Biochemist: The target is a Tem-1-like protein from Hexamitinae, possibly just one domain of it: MTETVQVKMSLFGNAETGKTSLLTRYISGEYTHNYIQTLGVGFREKQINIGTQPVTLALWDIGGEAEFQTMIPLSADGAHVILFCFDLSQPATLAAVKSWYRQVRAINREAHAVLVGAKWDLFMSVDEKQRSETLAMARKYAKTMAAPLVFVSAEKGVNVNRLFKLCIAKVFGLPLPSEQCSDETKPIFEFE

The starting design is a 63-residue minibinder: VKLTPEEEEIFQKFFDIWLYNDDDGSFFDDSDDDSDGDGSFDDDIALFRSILDLFVREFRRRQ

Modelled complex:
């Protein structure tokens, strides 16, 4: 009987940035248009195989409202990857990542950090000047955090599986490609 | 984990395909045993999977 490898990944970010929808899309392939507030800490599991080895992803989601911030240590402790999520259509949620990052890193200094821009489908409707400013700021944050930058759409299923494959690669130390091609018209998928 | 140059080439080939594929299909699943192709492709996939096992075992050992 093979013992399953456990990998913990935790999502942080302001309320309504789409953390729970992202997990739901990844786990079940479904998307709900209605926002349902995450009360406290959500916990989901996904079983995958890496090679012949069964791996259990323990996926933690914390409510982004201020009343749930006392639960940050529970979600952050022991995580192998921490995903910092913001809403591409709302620049204030990107600015808020600094606070989430400081609070999480006070608990867990070892986890891989990943910066996630959610709602890429809405981002395509934002005027070009704001899109350029948001992208520049997101790249600046990602560089400071030494974190990959990934734009996703849970609604359209864009980059959702790629995001979690990247997280898996970081956990197991799989060699990432040495060359990346970037196209501003496509959802960002950058790592280093 | 250290790979030979041959192992590195095969790993990178299949890993890049897997990483950039945005669906939940997996080359990692050992339930896909298609042995009716030419032997070279099937051998390369088997090597790719064994290399993945090395990385997972190293992760488990460090835990």
């Amino acid at each position: 009987m093979t013992e399953t490898v456990q990998v913990k990944m935790s999502l942080f970010g302001n309320a309504e940035t789409g953390k729970t929808s992202l997990l739901t899309r990844y786990i079940s392939g479904e998307y709900t248009h209605n926002y349902i507030q995450t009360l406290g800490v959500g916990f989901r599991e996904k079983q995958i195989n890496i090679g012949t080895q069964p791996v259990t992803l323990a996926l933690w989601d914390i409510g982004g409202e201020a009343e749930f911030q006392t639960m940050i240590p529970l979600s952050a402790d022991g995580a192998h990857v921490i995903l910092f999520c913001f809403d591409l259509s709302q620049p204030a949620t990107l600015a808020a990542v600094k606070s989430w990052y400081r609070q999480v890193r006070a608990i867990n200094r070892e986890a891989h950090a990943v910066l996630v821009g959610a709602k890429w489908d809405l981002f395509m409707s934002v005027d070009e000047k704001q899109r350029s400013e948001t992208l520049a700021m997101a790249r600046k944050y990602a560089k400071t955090m030494a974190a990959p930058l990934v734009f996703v759409s849970a609604e359209k299923g864009v980059n959702v599986n790629r995001l979690f494959k990247l997280c898996i690669a970081k956990v197991f130390g799989l060699p990432l490609p040495s060359e990346q091609c970037s196209d501003e018209t496509k959802p960002i998928f950058e790592f280093e | 984990v250290k790979l030979t140059p041959e192992e590195e080439e095969i790993f990178q080939k299949f890993f890049d395909i897997w990483l950039y594929n945005d669906d939940d299909g997996s080359f990692f699943d050992d339930s896909d045993d298609d042995s009716d192709g030419d032997g070279s492709f099937d051998d390369d996939i088997a090597l790719f999977r064994s290399i993945l096992d090395l990385f997972v075992r190293e992760f488990r050992r460090r835990q």

Where do they meet?

Structural biologist: Binder helix 1 and the following loop lie along the target's N159 to P177 stretch, reaching F189 and F191. Binder helix 3 covers target V5, I50 to Q53, and V171 to P175. All structures and binding effects here are predictions, not measurements.

Biochemist: With that design as the baseline, what does F15W in helix 1 do?

Structural biologist: It is predicted to impair binding. F15 rests against target A169, L174 and L176. Tryptophan gains a hydrogen bond to the target's P175 backbone but trades A169 and L174 for P177, which binder D16 and L19 stop touching. The larger ring may displace its neighbours.

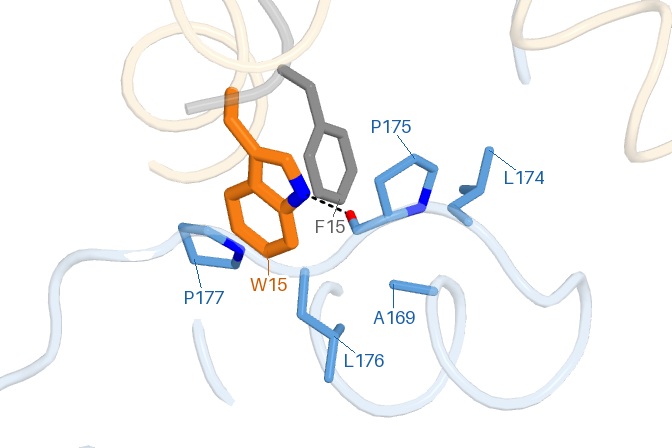
F15W near target A169 and L174 to P177, with the old side chain gray, the new one orange and target residues blue. Only one of the repeated predictions is pictured each time, with dashes for its possible hydrogen bonds; only those that persist from model to model count as bonds in the text.

Biochemist: And R49D, in helix 3?

Structural biologist: That is predicted to be neutral. Arginine only grazes target G51, and aspartate settles against it. Charge seems to matter little here.

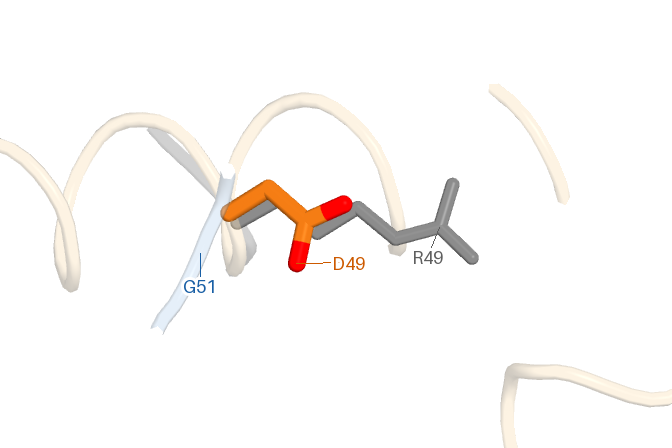
R49D beside target G51.

Biochemist: What about D53A, a turn further along?

Structural biologist: Computed binding goes up, making this the baseline. Aspartate hydrogen-bonds to target T52, whereas alanine merely brushes that loop. Those bonds may not repay the cost of stripping water from a carboxylate. Binder W18 and V56 also gain packing on target L174 and V5, respectively.

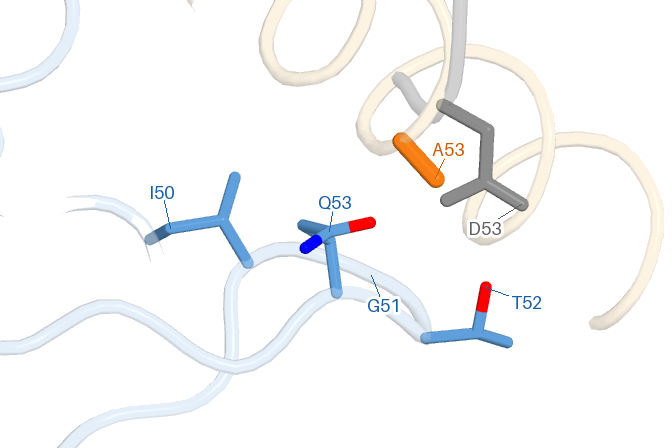
D53A against target I50 to Q53.

Biochemist: How do F15L, R49K and Q63N fare together?

Structural biologist: They score below the baseline. F15 now touches target L174, L176 and P177; leucine reaches only L174 and P175, while binder F11 and W18 lose L174. The other edits leave their own contacts unchanged. Thinner hydrophobic packing is a plausible cause, though no edit is isolated.

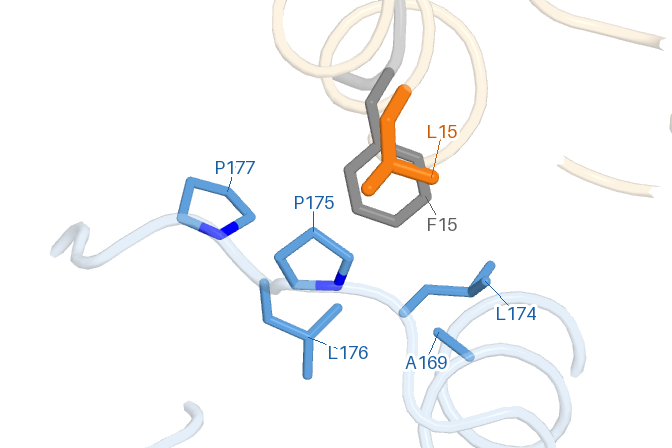
F15L near target A169 and L174 to P177.

Biochemist: Next come F11Y and Y20K in helix 1, with V56Q in helix 3.

Structural biologist: Computed binding falls sharply. Y11 exchanges packing on target L174 for a hydrogen bond to the P175 backbone. K20 loses tyrosine's contact with target F189 and its backbone bond to R162. Q56 bonds to the target's I50 backbone but loses V5, placing a polar amide in a greasy patch. Either of the last two could be costly, but the effects can't be separated.

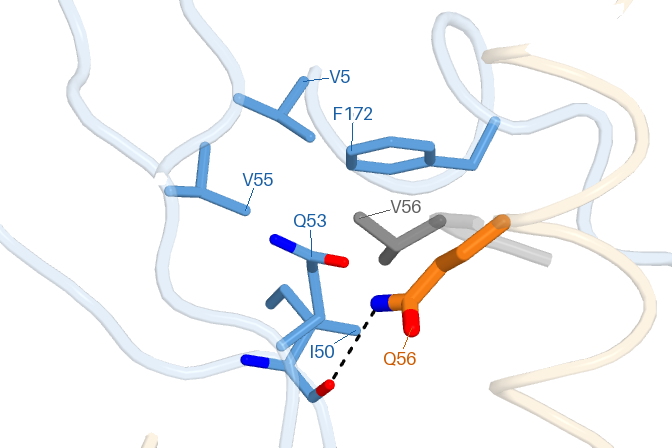
V56Q among target V5, I50, Q53, V55 and F172.

Biochemist: What happens with D22N in the loop after helix 1, plus F59V and Q63E near the C-terminus?

Structural biologist: The trial scores far below the baseline. F59 nestles among target V5, H80, V171 and F172, and valine retains only F172. N22 still bonds to the target backbone around N161 but lacks aspartate's charge, while position 63 stays peripheral. Both the lost ring and the lost charge are suspects.

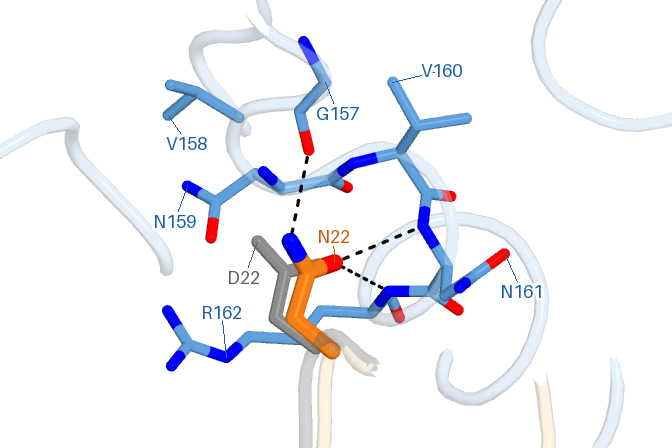
D22N beside target G157 to R162.

Biochemist: And W18E, D22Q and R49S?

Structural biologist: That set is predicted to be strongly deleterious. No reliable pose emerges, so the new contacts are unknown. It removes W18's ring from target K165 and L174, D22's carboxylate from the N159 to R162 backbone, and R49 from beside G51. Given the earlier tolerance at 49, I suspect the first two.

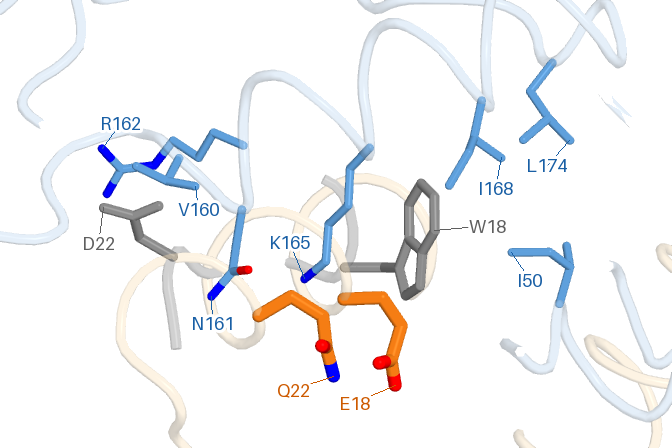
D22Q and W18E laid onto the earlier design's pose, near target V160 to R162, K165, I168 and L174.

Biochemist: What does F15W do with A53 in place?

Structural biologist: Again it is predicted to impair binding. Tryptophan bonds to the target's P175 backbone and reaches A169, but leaves L176 and P177, and binder W18 loses L174. In both backgrounds, the extra bulk seems to disturb nearby packing.

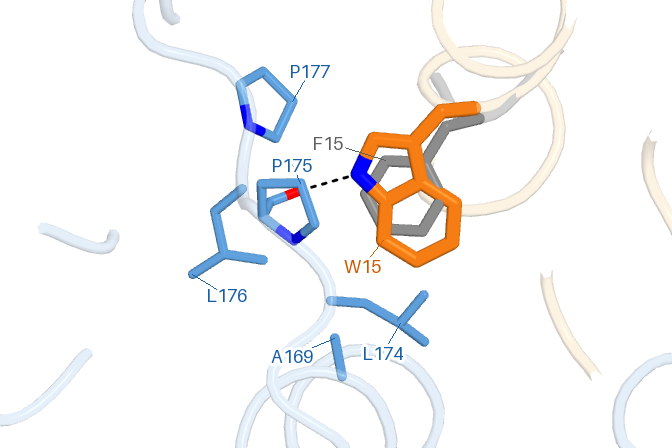
F15W in the A53 background, near target A169 and L174 to P177.

Biochemist: How about G25D, in the loop?

Structural biologist: Computed binding is essentially unchanged. Neither residue makes a lasting contact with the target, and the edit isn't kept.

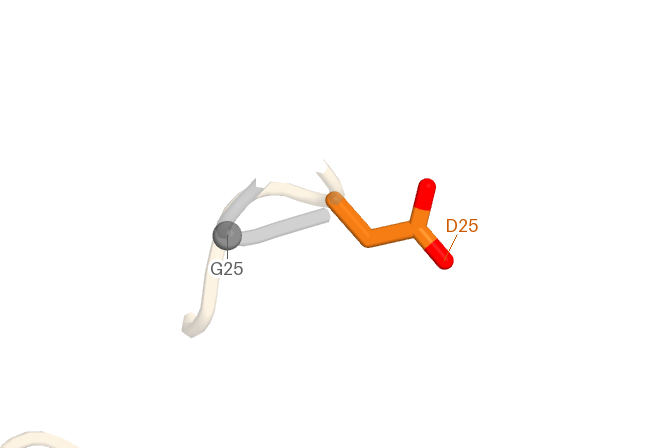
G25D, with no target residue close enough to be drawn.

Biochemist: Back to position 15, with F15I?

Structural biologist: It scores level with the baseline, so F15 stays. Isoleucine gives up the ring's packing and only skims target P175 and P177, while binder L19 shifts from target P177 to L166. The contacts don't explain why so little is lost, but the ring appears dispensable.

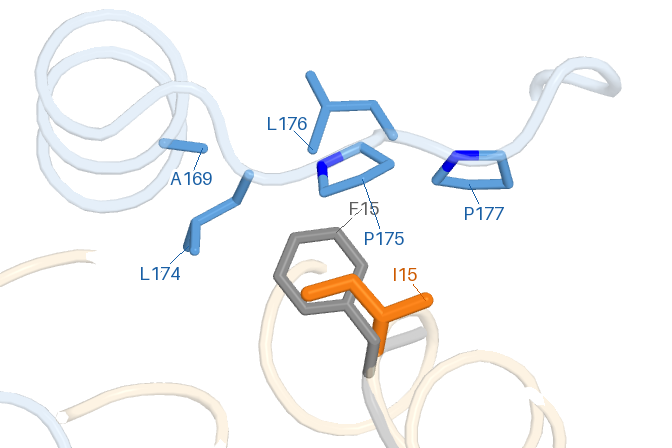
F15I near target A169 and L174 to P177.

Biochemist: What about F11Y, G25D and F59W together?

Structural biologist: They are predicted to improve binding, and all three enter the baseline. W59 keeps phenylalanine's packing on target V5, H80, V171 and F172, and adds a hydrogen bond to the V171 backbone, which its indole NH can supply. Y11 again swaps target L174 for a bond to P175. D25 now forms a salt bridge with target K165. G25D was neutral alone and F11Y appeared in a much poorer set, so W59 is a tempting explanation, but it isn't isolated.

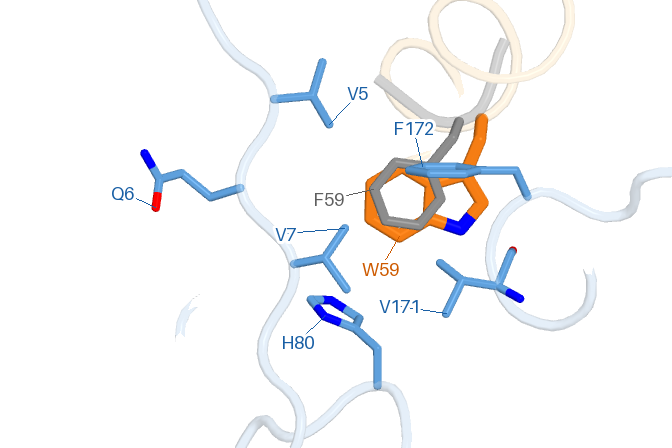
F59W among target V5 to V7, H80, V171 and F172.

Biochemist: And R49K on its own?

Structural biologist: It is predicted to be neutral and isn't carried forward. In this baseline, R49 touches and hydrogen-bonds to target G51 and T52. Lysine keeps only the G51 packing, so those bonds seem to be worth little.

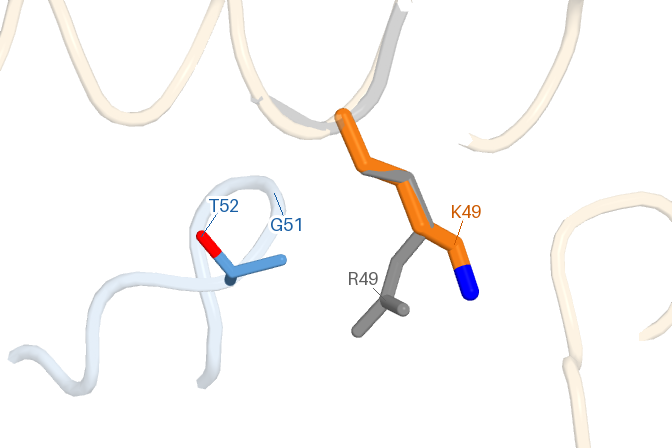
R49K beside target G51 and T52.

Biochemist: What does D22P do?

Structural biologist: Computed binding goes down. Aspartate bonds to the backbone of target N159, N161 and R162, and here forms a salt bridge with R162. Proline retains just a main-chain bond to N161, and binder D25 loses target K165. The carboxylate probably caps the start of the target helix, whose exposed NH groups need an acceptor. Proline's side chain offers none, and may also distort the loop.

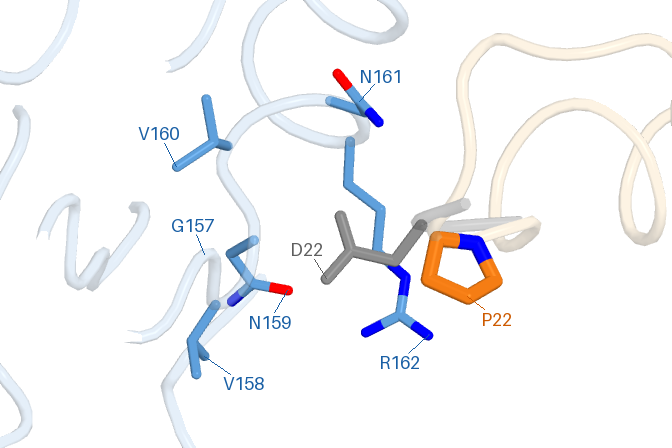
D22P beside target G157 to R162.

Biochemist: How do Y11W, L52I and R60L compare?

Structural biologist: Together they are predicted to be deleterious. W11 keeps the bond to target P175 and adds packing on L174. However, I52 holds only target I50, where leucine also reached G51 and L174, and L60 loses arginine's salt bridge with target E3. The helix 3 losses may dominate, though the blame can't be divided.

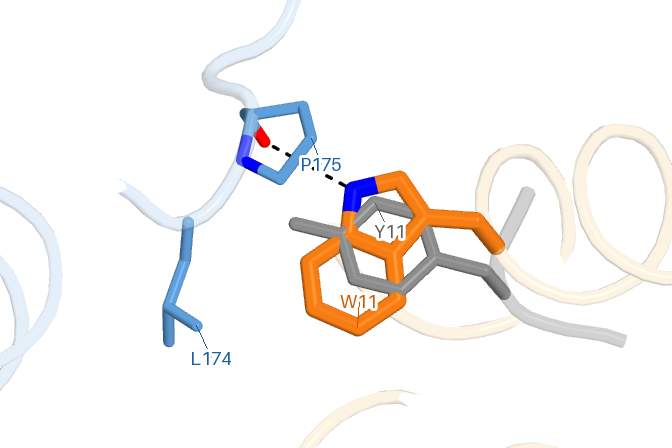
Y11W beside target L174 and P175.

Biochemist: And F15L, L19F and D23N?

Structural biologist: That variant scores below the baseline. L15 keeps only target P177. F19 gains target L166 and L176 but loses F191. N23 no longer brushes target K165, and neighbouring binder D22 loses target N159. The bigger ring at 19 might shift the loop, but any of the edits could contribute.

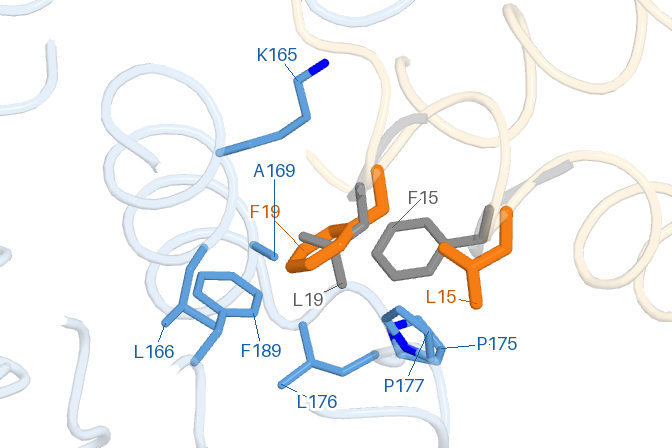
L19F and F15L among target K165, L166, A169, P175 to P177 and F189.

Biochemist: Which design comes out best overall?

Structural biologist: The one carrying F11Y, G25D, D53A and F59W, which scores above the start and has a confidently predicted interface: VKLTPEEEEIYQKFFDIWLYNDDDDSFFDDSDDDSDGDGSFDDDIALFRSILALFVREWRRRQ

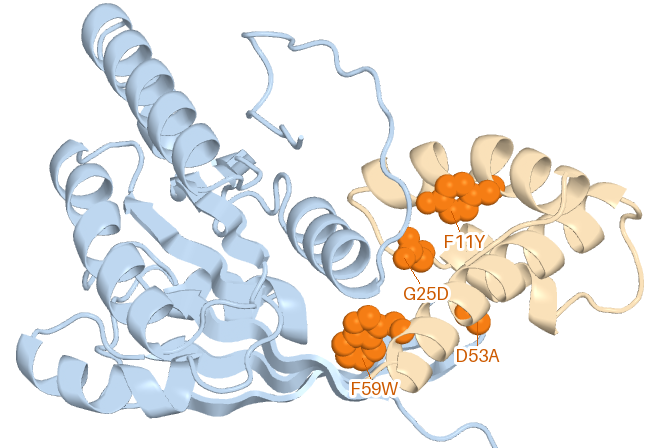
The final complex, with the target pale blue, the binder pale orange and side chains that differ from the start as orange spheres.

Biochemist: So what does this target want from a binder?

Structural biologist: The predictions favor two hydrophobic faces and an acidic loop. In helix 1, Y11, F15, W18 and L19 cover target K165 and L174 to P177, with L19 and Y20 reaching F189. Position 15 accepts phenylalanine or isoleucine, but tryptophan is best avoided. In the loop, keep aspartate at 22 for the backbone around target N161; D25 can pair with target K165, though it was neutral alone.

In helix 3, the predictions favor alanine over aspartate at 53. They also lean toward L52 and V56 against target I50, a large aromatic at 59 beside target V171 and F172, and R60 near target E3, although the evidence for these comes from combined edits. Position 49 tolerates either charge. Be wary of shrinking 59, putting polar side chains at 18 or 56, or gaining a hydrogen bond at the expense of the surrounding packing.